# Nanobody variants against a DUF4314 domain-containing protein

The target was a DUF4314 domain-containing protein from Bacillota: MNLNIERIKEKYPVGTRIKLKYMDDDYAVPSGTCGAVDFVDDEGQIHMLWDNGRTLALIDGLDDFEIIDIEKGIKI

The starting binder was a nanobody (VHH): QWQLVESGGGLVQAGGSLRLSCTASGFTSDIRIMAWYRQTAGNEREWVAFIINDGLPFYAKSVKGRFTISRDNAKNTVYLQMNSLKPEDTAVYYCATKEPRPGTRPAKMYWGQGTPVTVSS

Predicted complex (target, then binder):
């Protein structure tokens, strides 16, 4: 199972910009909200720093979201 | 008892500069991420920048190239250097940190009390 989680970590590195499309949760972040990836944990949850200050994590393959403009602070 | 204490806010003319500071204390574990948010009356808080513990910075589009985030891990202090300020940058600026909580969907956010910034034309 580490291989699948490693693929998620590779797909969503810290700083990746995300737009939420849909989340089926009573306390969902509003559709259309943008945020940045904090990290992917060892259970494959994508921890978020949402632009509105929310932190609800994403689950790849469950929540509907898309990668948008990648914010990069790393100089090569 | 944990604290996040911001300072450095004030009144500045458009085109001017301010440097914000935020010192964290009383946290039981190492702080991975430190962030700046800002808020105007009647609106939700807006992310500005964050920096992780290895010094890697990230910026909102609206401030990239004008603002610089940095941190001093020995002092548990994050800085926001704000240059080329515009009236649109007028807001209360909040320092924040987030728990890196594995295995839970929501993580706790910790917020400072905020430091007001006014940019006049």
């Amino acid at each position: 199972m580490n291989l699948n989680i490693e693929r998620i970590k590779e797909k969503y590195p810290v700083g990746t910009r995300i737009k939420l499309k849909y989340m089926d949760d009573d306390y969902a972040v509003p559709s259309g909200t943008c945020g940045a990836v904090d990290f992917v944990d060892d259970e494959g949850q994508i921890h978020m720093l949402w632009d509105n200050g929310r932190t609800l994590a994403l689950i790849d393959g469950l929540d509907d979201f898309e990668i948008i403009d990648i914010e990069k602070g790393i100089k090569i | 008892q944990w604290q996040l204490v911001e300072s450095g806010g004030g009144l500045v003319q458009a085109g001017g500069s301010l440097r914000l500071s935020c010192t964290a204390s009383g946290f039981t574990s190492d702080i991975r991420i430190m962030a700046w948010y800002r808020q105007t009356a009647g609106n939700e808080r807006e992310w500005v920048a964050f920096i992780i513990n290895d010094g890697l910075p990230f910026y909102a589009k609206s401030v990239k190239g004008r603002f610089t985030i940095s941190r001093d891990n020995a002092k548990n202090t994050v800085y926001l250097q704000m240059n080329s300020l515009k009236p649109e940058d007028t807001a209360v600026y909040y320092c924040a940190t987030k728990e890196p909580r594995p295995g839970t969907r929501p993580a706790k956010m910790y917020w400072g009390q905020g430091t007001p910034v006014t940019v006049s034309s």

Residues are numbered sequentially along each chain, not by an antibody scheme. The site spanned the target's strands and adjoining loops. The binder's framework and CDR2 covered a patch around target Val14, Ala36 and Leu49, while CDR1 met the acidic target Asp38. CDR3 reached Asp38 too and ran along the target loop from Thr55 to Ala57. All structures and outcomes here came from predictions of the interface, and none was tested by experiment.

Each round was built on the best design so far and compared with it, and mutations were carried forward only where stated.

## The surface around target Leu49

Round 1 introduced p.Met109Leu in CDR3, and the modelled interface deteriorated. Binder Met109 had rested against target Leu49 and Thr55, whereas the leucine variant could not be placed reliably on the target. Leucine is also hydrophobic, so methionine's longer, unbranched and more flexible chain may have been what suited this surface.

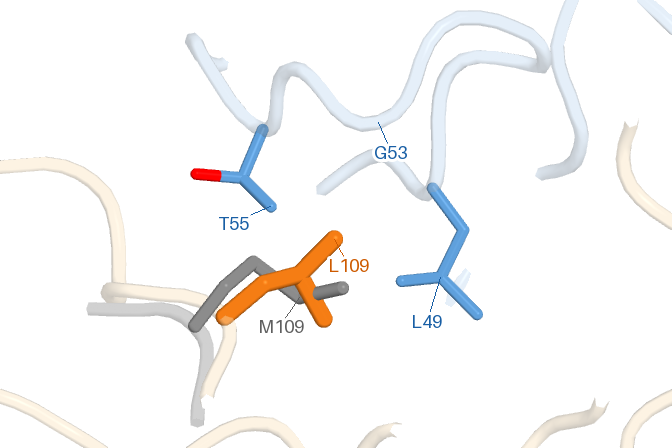
The p.Met109Leu mutation beside target Leu49, Gly53 and Thr55, with the old side chain gray, the new one orange and target residues blue. These views use one predicted model apiece and draw its polar contacts as dashes; the text counts only contacts that most of the models share.

In round 2, p.Ala35Met in CDR1 was expected to reduce affinity sharply. The binder's small alanine had only grazed target Leu49, and methionine gave no dependable model of the complex. There was probably too little room for a long side chain, although no clash could be examined directly.

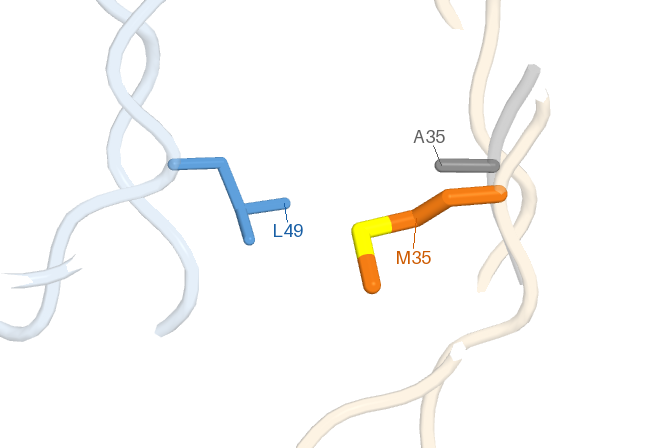
The p.Ala35Met mutation beside target Leu49.

## CDR3 and the target loop around Thr55

Round 3 combined p.Thr104Ile and p.Pro106Tyr in CDR3, and the modelled interface improved greatly. Binder Ile104, like the threonine, only brushed target Gln45 and His47. Binder Tyr106 kept proline's packing against target Leu56 and added a hydrogen bond to target Asp25. Tyrosine offers both a broad ring and a hydroxyl, which plausibly suited these neighbours, but the round did not separate the two mutations. Both were carried forward.

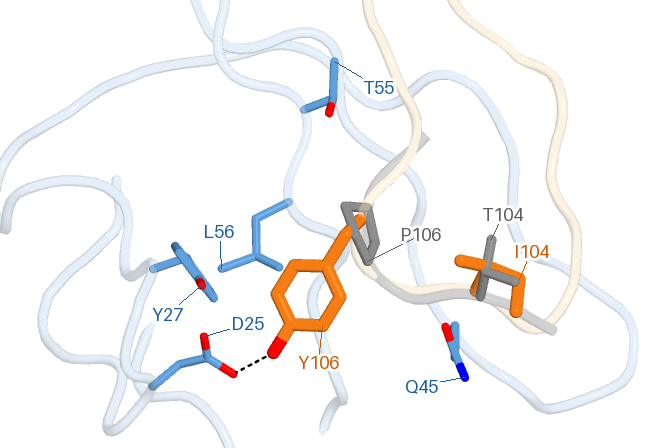
The p.Thr104Ile and p.Pro106Tyr mutations with target Asp25, Tyr27, Gln45 and Leu56.

With p.Met109Arg in round 4, the modelled interface deteriorated severely. The binder's methionine had lain against target Leu49, Gly53 and Thr55, and the arginine variant had no reliable placement. Burying a charge against this uncharged patch would be costly, which may explain the result.

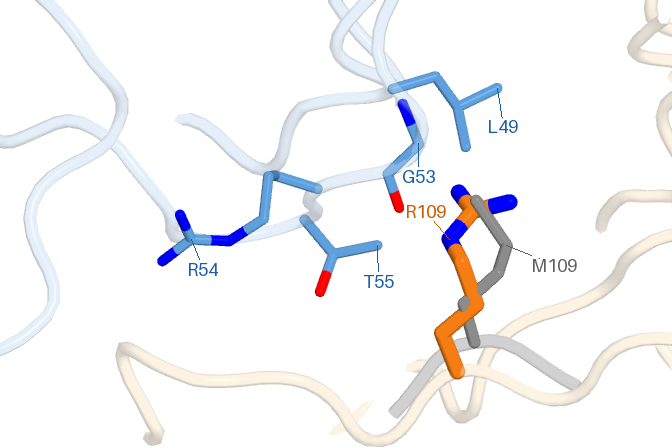
The p.Met109Arg mutation near target Leu49, Gly53, Arg54 and Thr55.

Round 5 tested p.Ile104His, which was expected to reduce affinity substantially. Binder His104 made a backbone hydrogen bond to target Gln45, where isoleucine had made only glancing contact, but the whole nanobody shifted. In its framework, Tyr37 lost a hydrogen bond to the target Trp50 backbone, and Trp47 left target Arg17 while gaining Asn52 and Gly53. The local bond apparently did not offset this rearrangement.

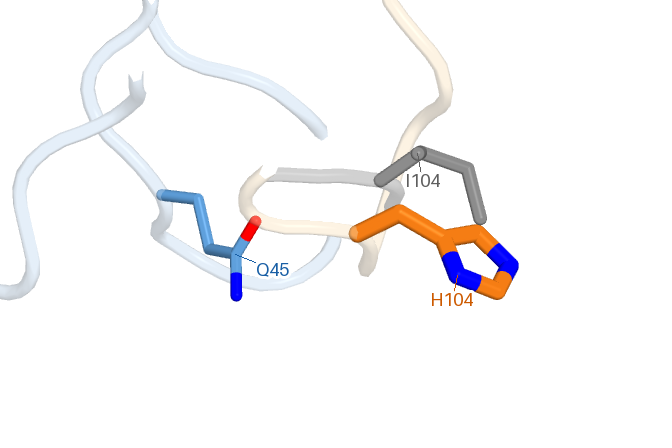
The p.Ile104His mutation beside target Gln45.

Round 6 paired p.Lys98Asn with p.Tyr106Ala in CDR3, and predicted affinity was essentially unchanged. At binder position 98, a salt bridge to target Asp38 became a hydrogen bond, and packing against target Met48, Leu49 and Thr55 disappeared. Binder Ala106 lost the bond to target Asp25 and scarcely reached target Leu56, while binder Ala107 gained packing against Thr55. The contacts did not explain this tolerance, which cautioned against crediting round 3 to tyrosine alone.

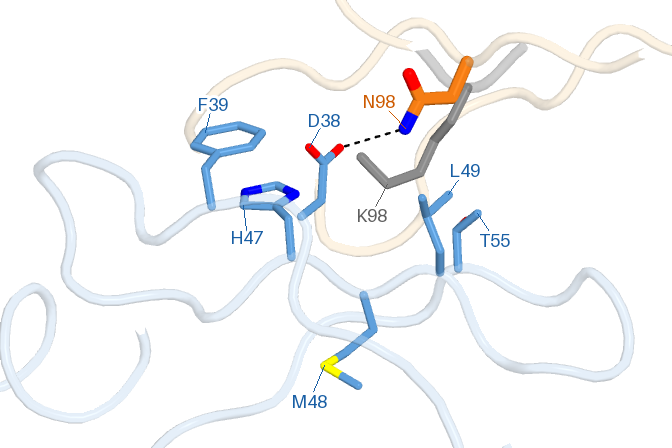
The p.Lys98Asn mutation among target Asp38, Met48, Leu49 and Thr55.

## CDR2, CDR3 and the target's C-terminal region

In round 7, p.Pro57Ala in CDR2 was expected to enhance affinity. The proline had made no lasting contact, whereas binder Ala57 formed a backbone-to-backbone hydrogen bond with target Ile74. Binder Leu56 and Tyr59 also settled against Ile74. Proline lacks an amide hydrogen and restricts the backbone, so its removal probably let this segment pair with the target's tail. The mutation was kept.

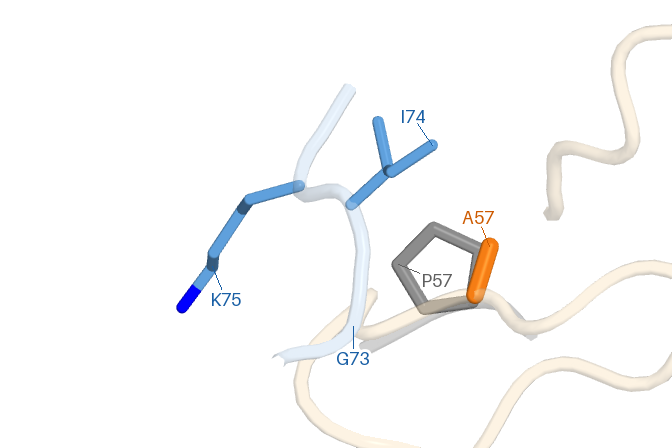
The p.Pro57Ala mutation alongside target Gly73, Ile74 and Lys75.

Round 8 introduced p.Arg105Ile in CDR3, and the modelled interface held steady. Isoleucine gave up the salt bridge to target Asp63 and contact with target Ile59, but retained backbone pairing with target Ala57. It also packed against target Gln45, Leu56 and Ala57. The positive charge therefore seemed dispensable when backbone pairing and packing remained.

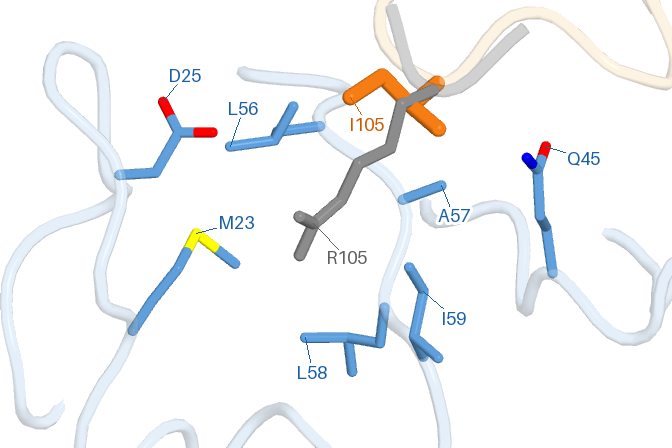
The p.Arg105Ile mutation with target Gln45, Leu56, Ala57 and Ile59.

After p.Phe58Ile in CDR2 in round 9, the modelled interface deteriorated. The binder's phenyl ring had covered target Val14, Gly15 and Gly73, while isoleucine met target Leu49 in a shifted complex. Binder Tyr37 also switched its hydrogen bond from the backbone of target Trp50 to that of Gly53. A flat ring probably fitted the exposed glycine backbones better than a branched side chain did.

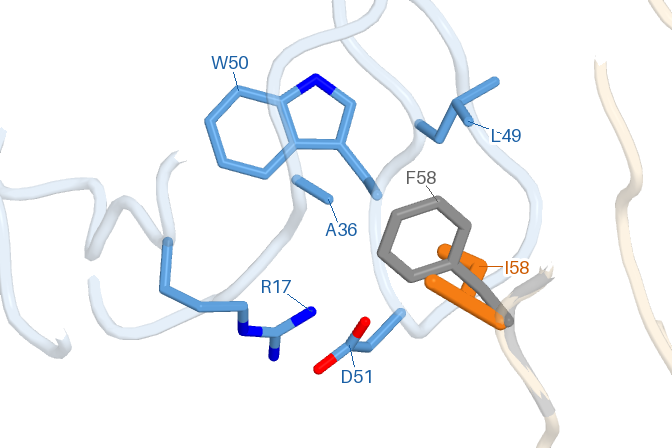
The p.Phe58Ile mutation near target Arg17, Ala36 and Leu49, with the old binder superimposed on the new pose.

Round 10 tested p.Asn53Asp in CDR2, and the modelled interface improved. Neither residue held a stable contact with the target, so direct contacts did not explain the gain. Elsewhere, binder Arg32, Tyr37 and Pro102 gained packing against target Phe39, Leu49 and Asp41, respectively, while binder Thr68 lost target Ile76. The new charge may have acted through loop shape or longer-range attraction. Asp53 became part of the best design so far.

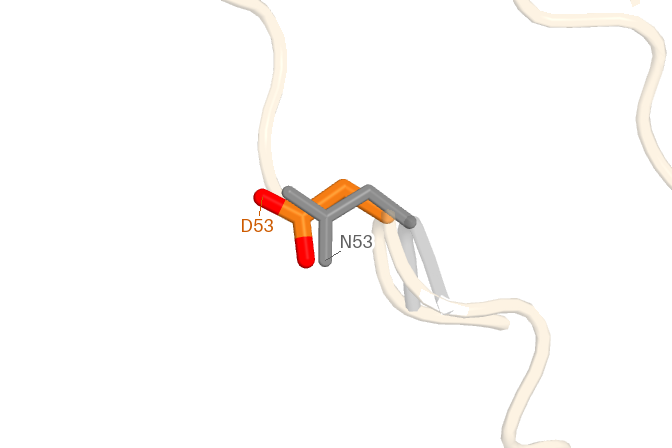
The p.Asn53Asp mutation, with no target residue near enough to be drawn.

In round 11, p.Arg105Asp and p.Met109Tyr together were expected to reduce affinity greatly. Binder Asp105 lost the backbone pairing with target Ala57, the packing against target Leu56 and the salt bridge to target Asp63. Binder Tyr109 still lay against target Leu49 and Thr55 and added Gly53. Repulsion between aspartate and this acidic region was a plausible cause, but tyrosine's bulk could also have contributed.

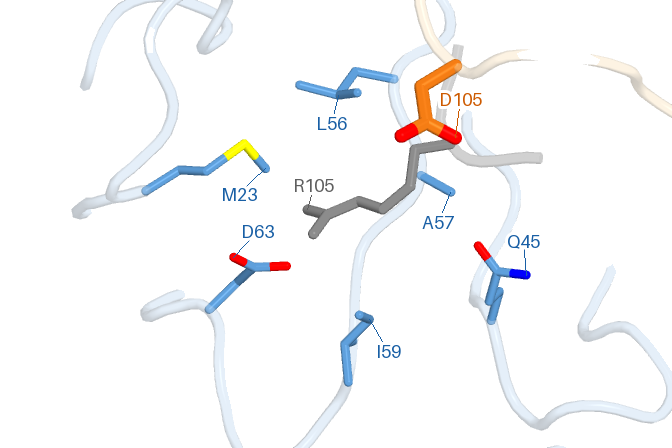
The p.Arg105Asp mutation with target Gln45, Leu56, Ala57 and Asp63.

Round 12 combined p.Leu56Met in CDR2 with p.Arg101Gln in CDR3, and the modelled interface deteriorated. Binder Met56 extended leucine's contact with target Gly73 to Ile74 and Lys75, while binder position 101 only skimmed target His47 before and after. Meanwhile, binder Arg32 lost packing against target Phe39, as did binder Ile33 and Lys98 against target Asp38. Those losses may have outweighed the added contact, though neither mutation could be blamed individually.

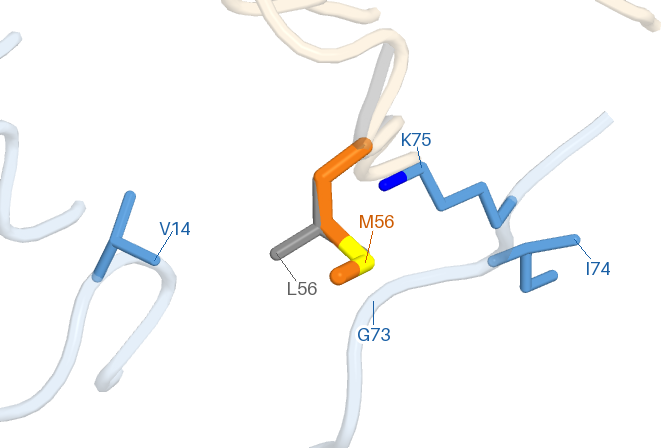
The p.Leu56Met mutation beside target Val14, Gly73, Ile74 and Lys75.

The round 13 mutation, p.Phe58Tyr, was expected to reduce affinity. Tyrosine covered the same target residues as phenylalanine, namely Val14, Gly15 and Gly73, but binder Asp54 lost its backbone hydrogen bond to target Lys75. The added hydroxyl may have disturbed the target's tail. Together with round 9, this suggested a preference for an unsubstituted aromatic ring.

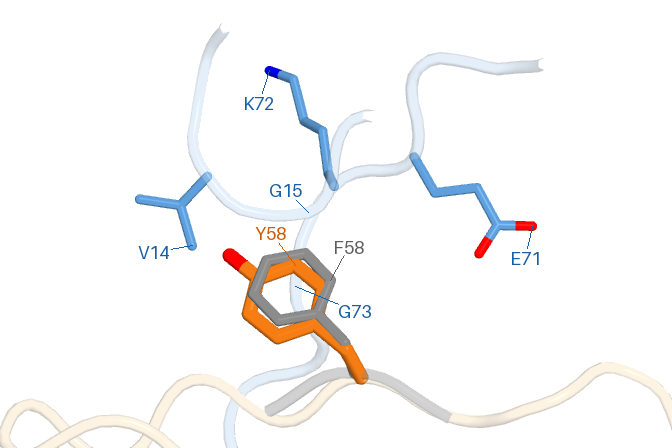
The p.Phe58Tyr mutation with target Val14, Gly15 and Gly73.

## The surface around target Asp38

Round 14 introduced p.Arg32Ala in CDR1, and the modelled interface deteriorated. Binder Arg32 had formed a salt bridge with target Asp38, hydrogen-bonded to its backbone and leaned against target Phe39. Alanine sustained none of these contacts, presumably because they required both reach and a positively charged hydrogen-bond donor.

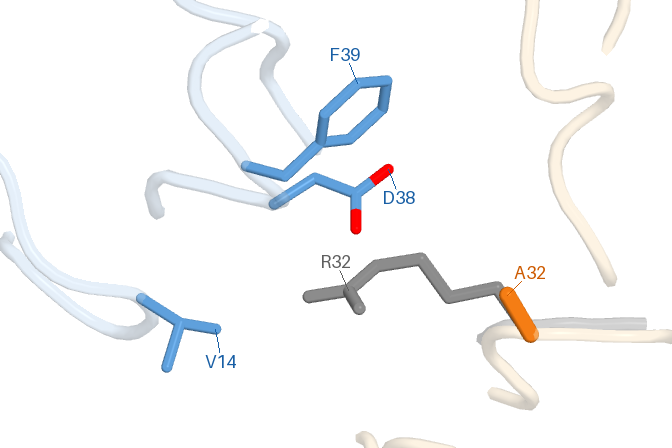
The p.Arg32Ala mutation near target Val14, Asp38 and Phe39.

For p.Arg32His with p.Lys98Gln in round 15, a large reduction in affinity was expected. Binder His32 still touched and hydrogen-bonded to target Asp38, and binder Gln98 bonded to target Thr55. However, both salt bridges to Asp38 were gone, along with lysine's packing against target Met48 and Leu49. Since replacing Lys98 had been tolerated in round 6 with Arg32 present, Asp38 appeared to need at least one positive partner.

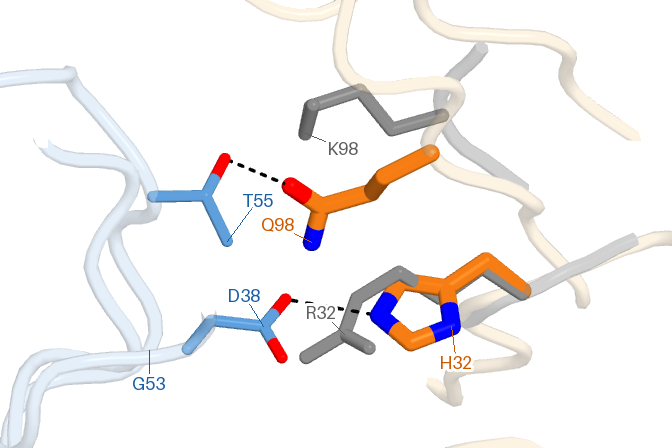
The p.Arg32His and p.Lys98Gln mutations with target Asp38, Gly53 and Thr55, the old binder superimposed on the new pose.

## CDR3 near target Asp41, Gln45 and Thr55

In round 16, p.Ile104Gln left predicted affinity about the same. Like isoleucine, binder Gln104 made only marginal contact with target Gln45 and His47. Elsewhere, binder Pro102 replaced Arg32 against target Phe39, and some CDR2 contacts lapsed. The position did not appear to require a hydrophobic residue, and flexible glutamine may have fitted where histidine's rigid ring had not.

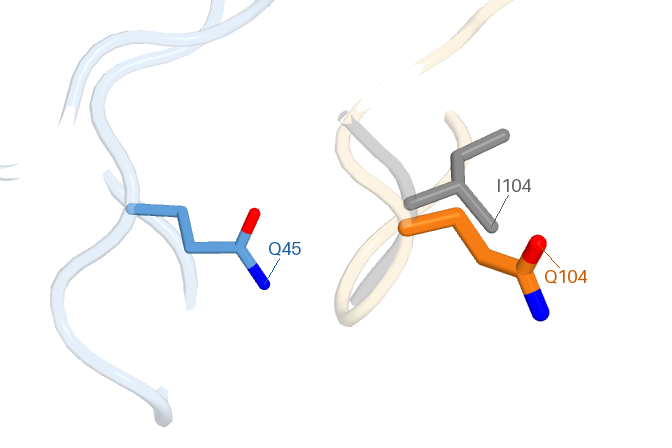
The p.Ile104Gln mutation beside target Gln45.

Round 17 tested p.Ala107Thr, with no appreciable change in modelled interface quality. Binder Thr107 preserved alanine's backbone hydrogen bond to target Thr55 and added a side-chain bond to the same residue, while packing elsewhere showed both gains and losses. A new hydrogen bond often just replaces one to water, which may be why it brought no benefit.

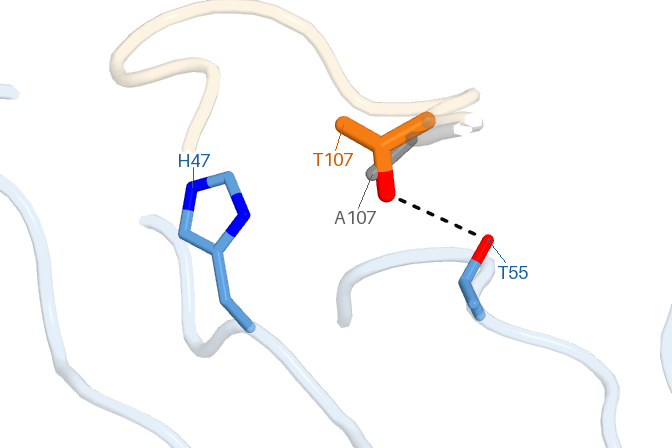
The p.Ala107Thr mutation with target His47 and Thr55.

With p.Pro102Ala in round 18, the modelled interface neither improved nor deteriorated noticeably. The binder's alanine sat against target Asp41 as proline had, suggesting that this contact did not depend on the ring or its rigidity.

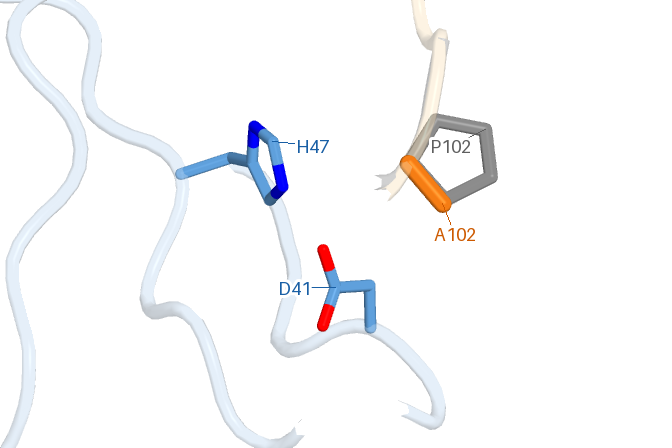
The p.Pro102Ala mutation near target Asp41 and His47.

## The whole interface

The best design overall emerged from round 10 and carried p.Asn53Asp, p.Pro57Ala, p.Thr104Ile and p.Pro106Tyr. Its interface was predicted with confidence and was greatly improved over the starting model.

Its sequence was: QWQLVESGGGLVQAGGSLRLSCTASGFTSDIRIMAWYRQTAGNEREWVAFIIDDGLAFYAKSVKGRFTISRDNAKNTVYLQMNSLKPEDTAVYYCATKEPRPGIRYAKMYWGQGTPVTVSS

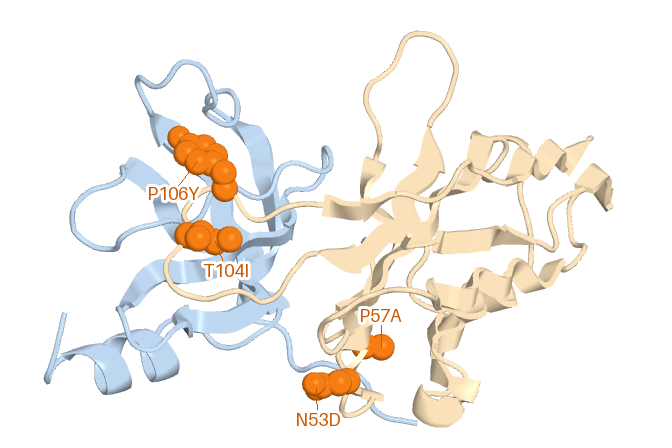
The final complex, with the target pale blue, the binder pale orange and side chains that differ from the start as orange spheres.

The predictions favored a closely fitted, largely nonpolar surface over target Val14 and Leu49. Binder Tyr37, Trp47 and Phe50 supplied much of it but were never varied. Alongside them, the preferred binder residues were a small alanine at 35, a plain phenyl ring at 58 and a flexible methionine at 109. Positive charge was favored opposite target Asp38, supplied by binder Arg32 and Lys98, of which the lysine appeared more replaceable.

The models also favored backbone pairing, both between binder Ala57 and target Ile74 and between binder position 105 and target Ala57, where arginine or isoleucine served. Aspartate was preferred to asparagine at binder position 53, and Ile104 with Tyr106 to the starting pair, while positions 102 and 107 tolerated modest changes.

In the binder, the predictions argued against proline at 57, bulk at 35, histidine at 104, isoleucine or tyrosine at 58, leucine or arginine at 109, and removing the positive charge at 32. Asp105 with Tyr109, and Met56 with Gln101, were disfavored as pairs.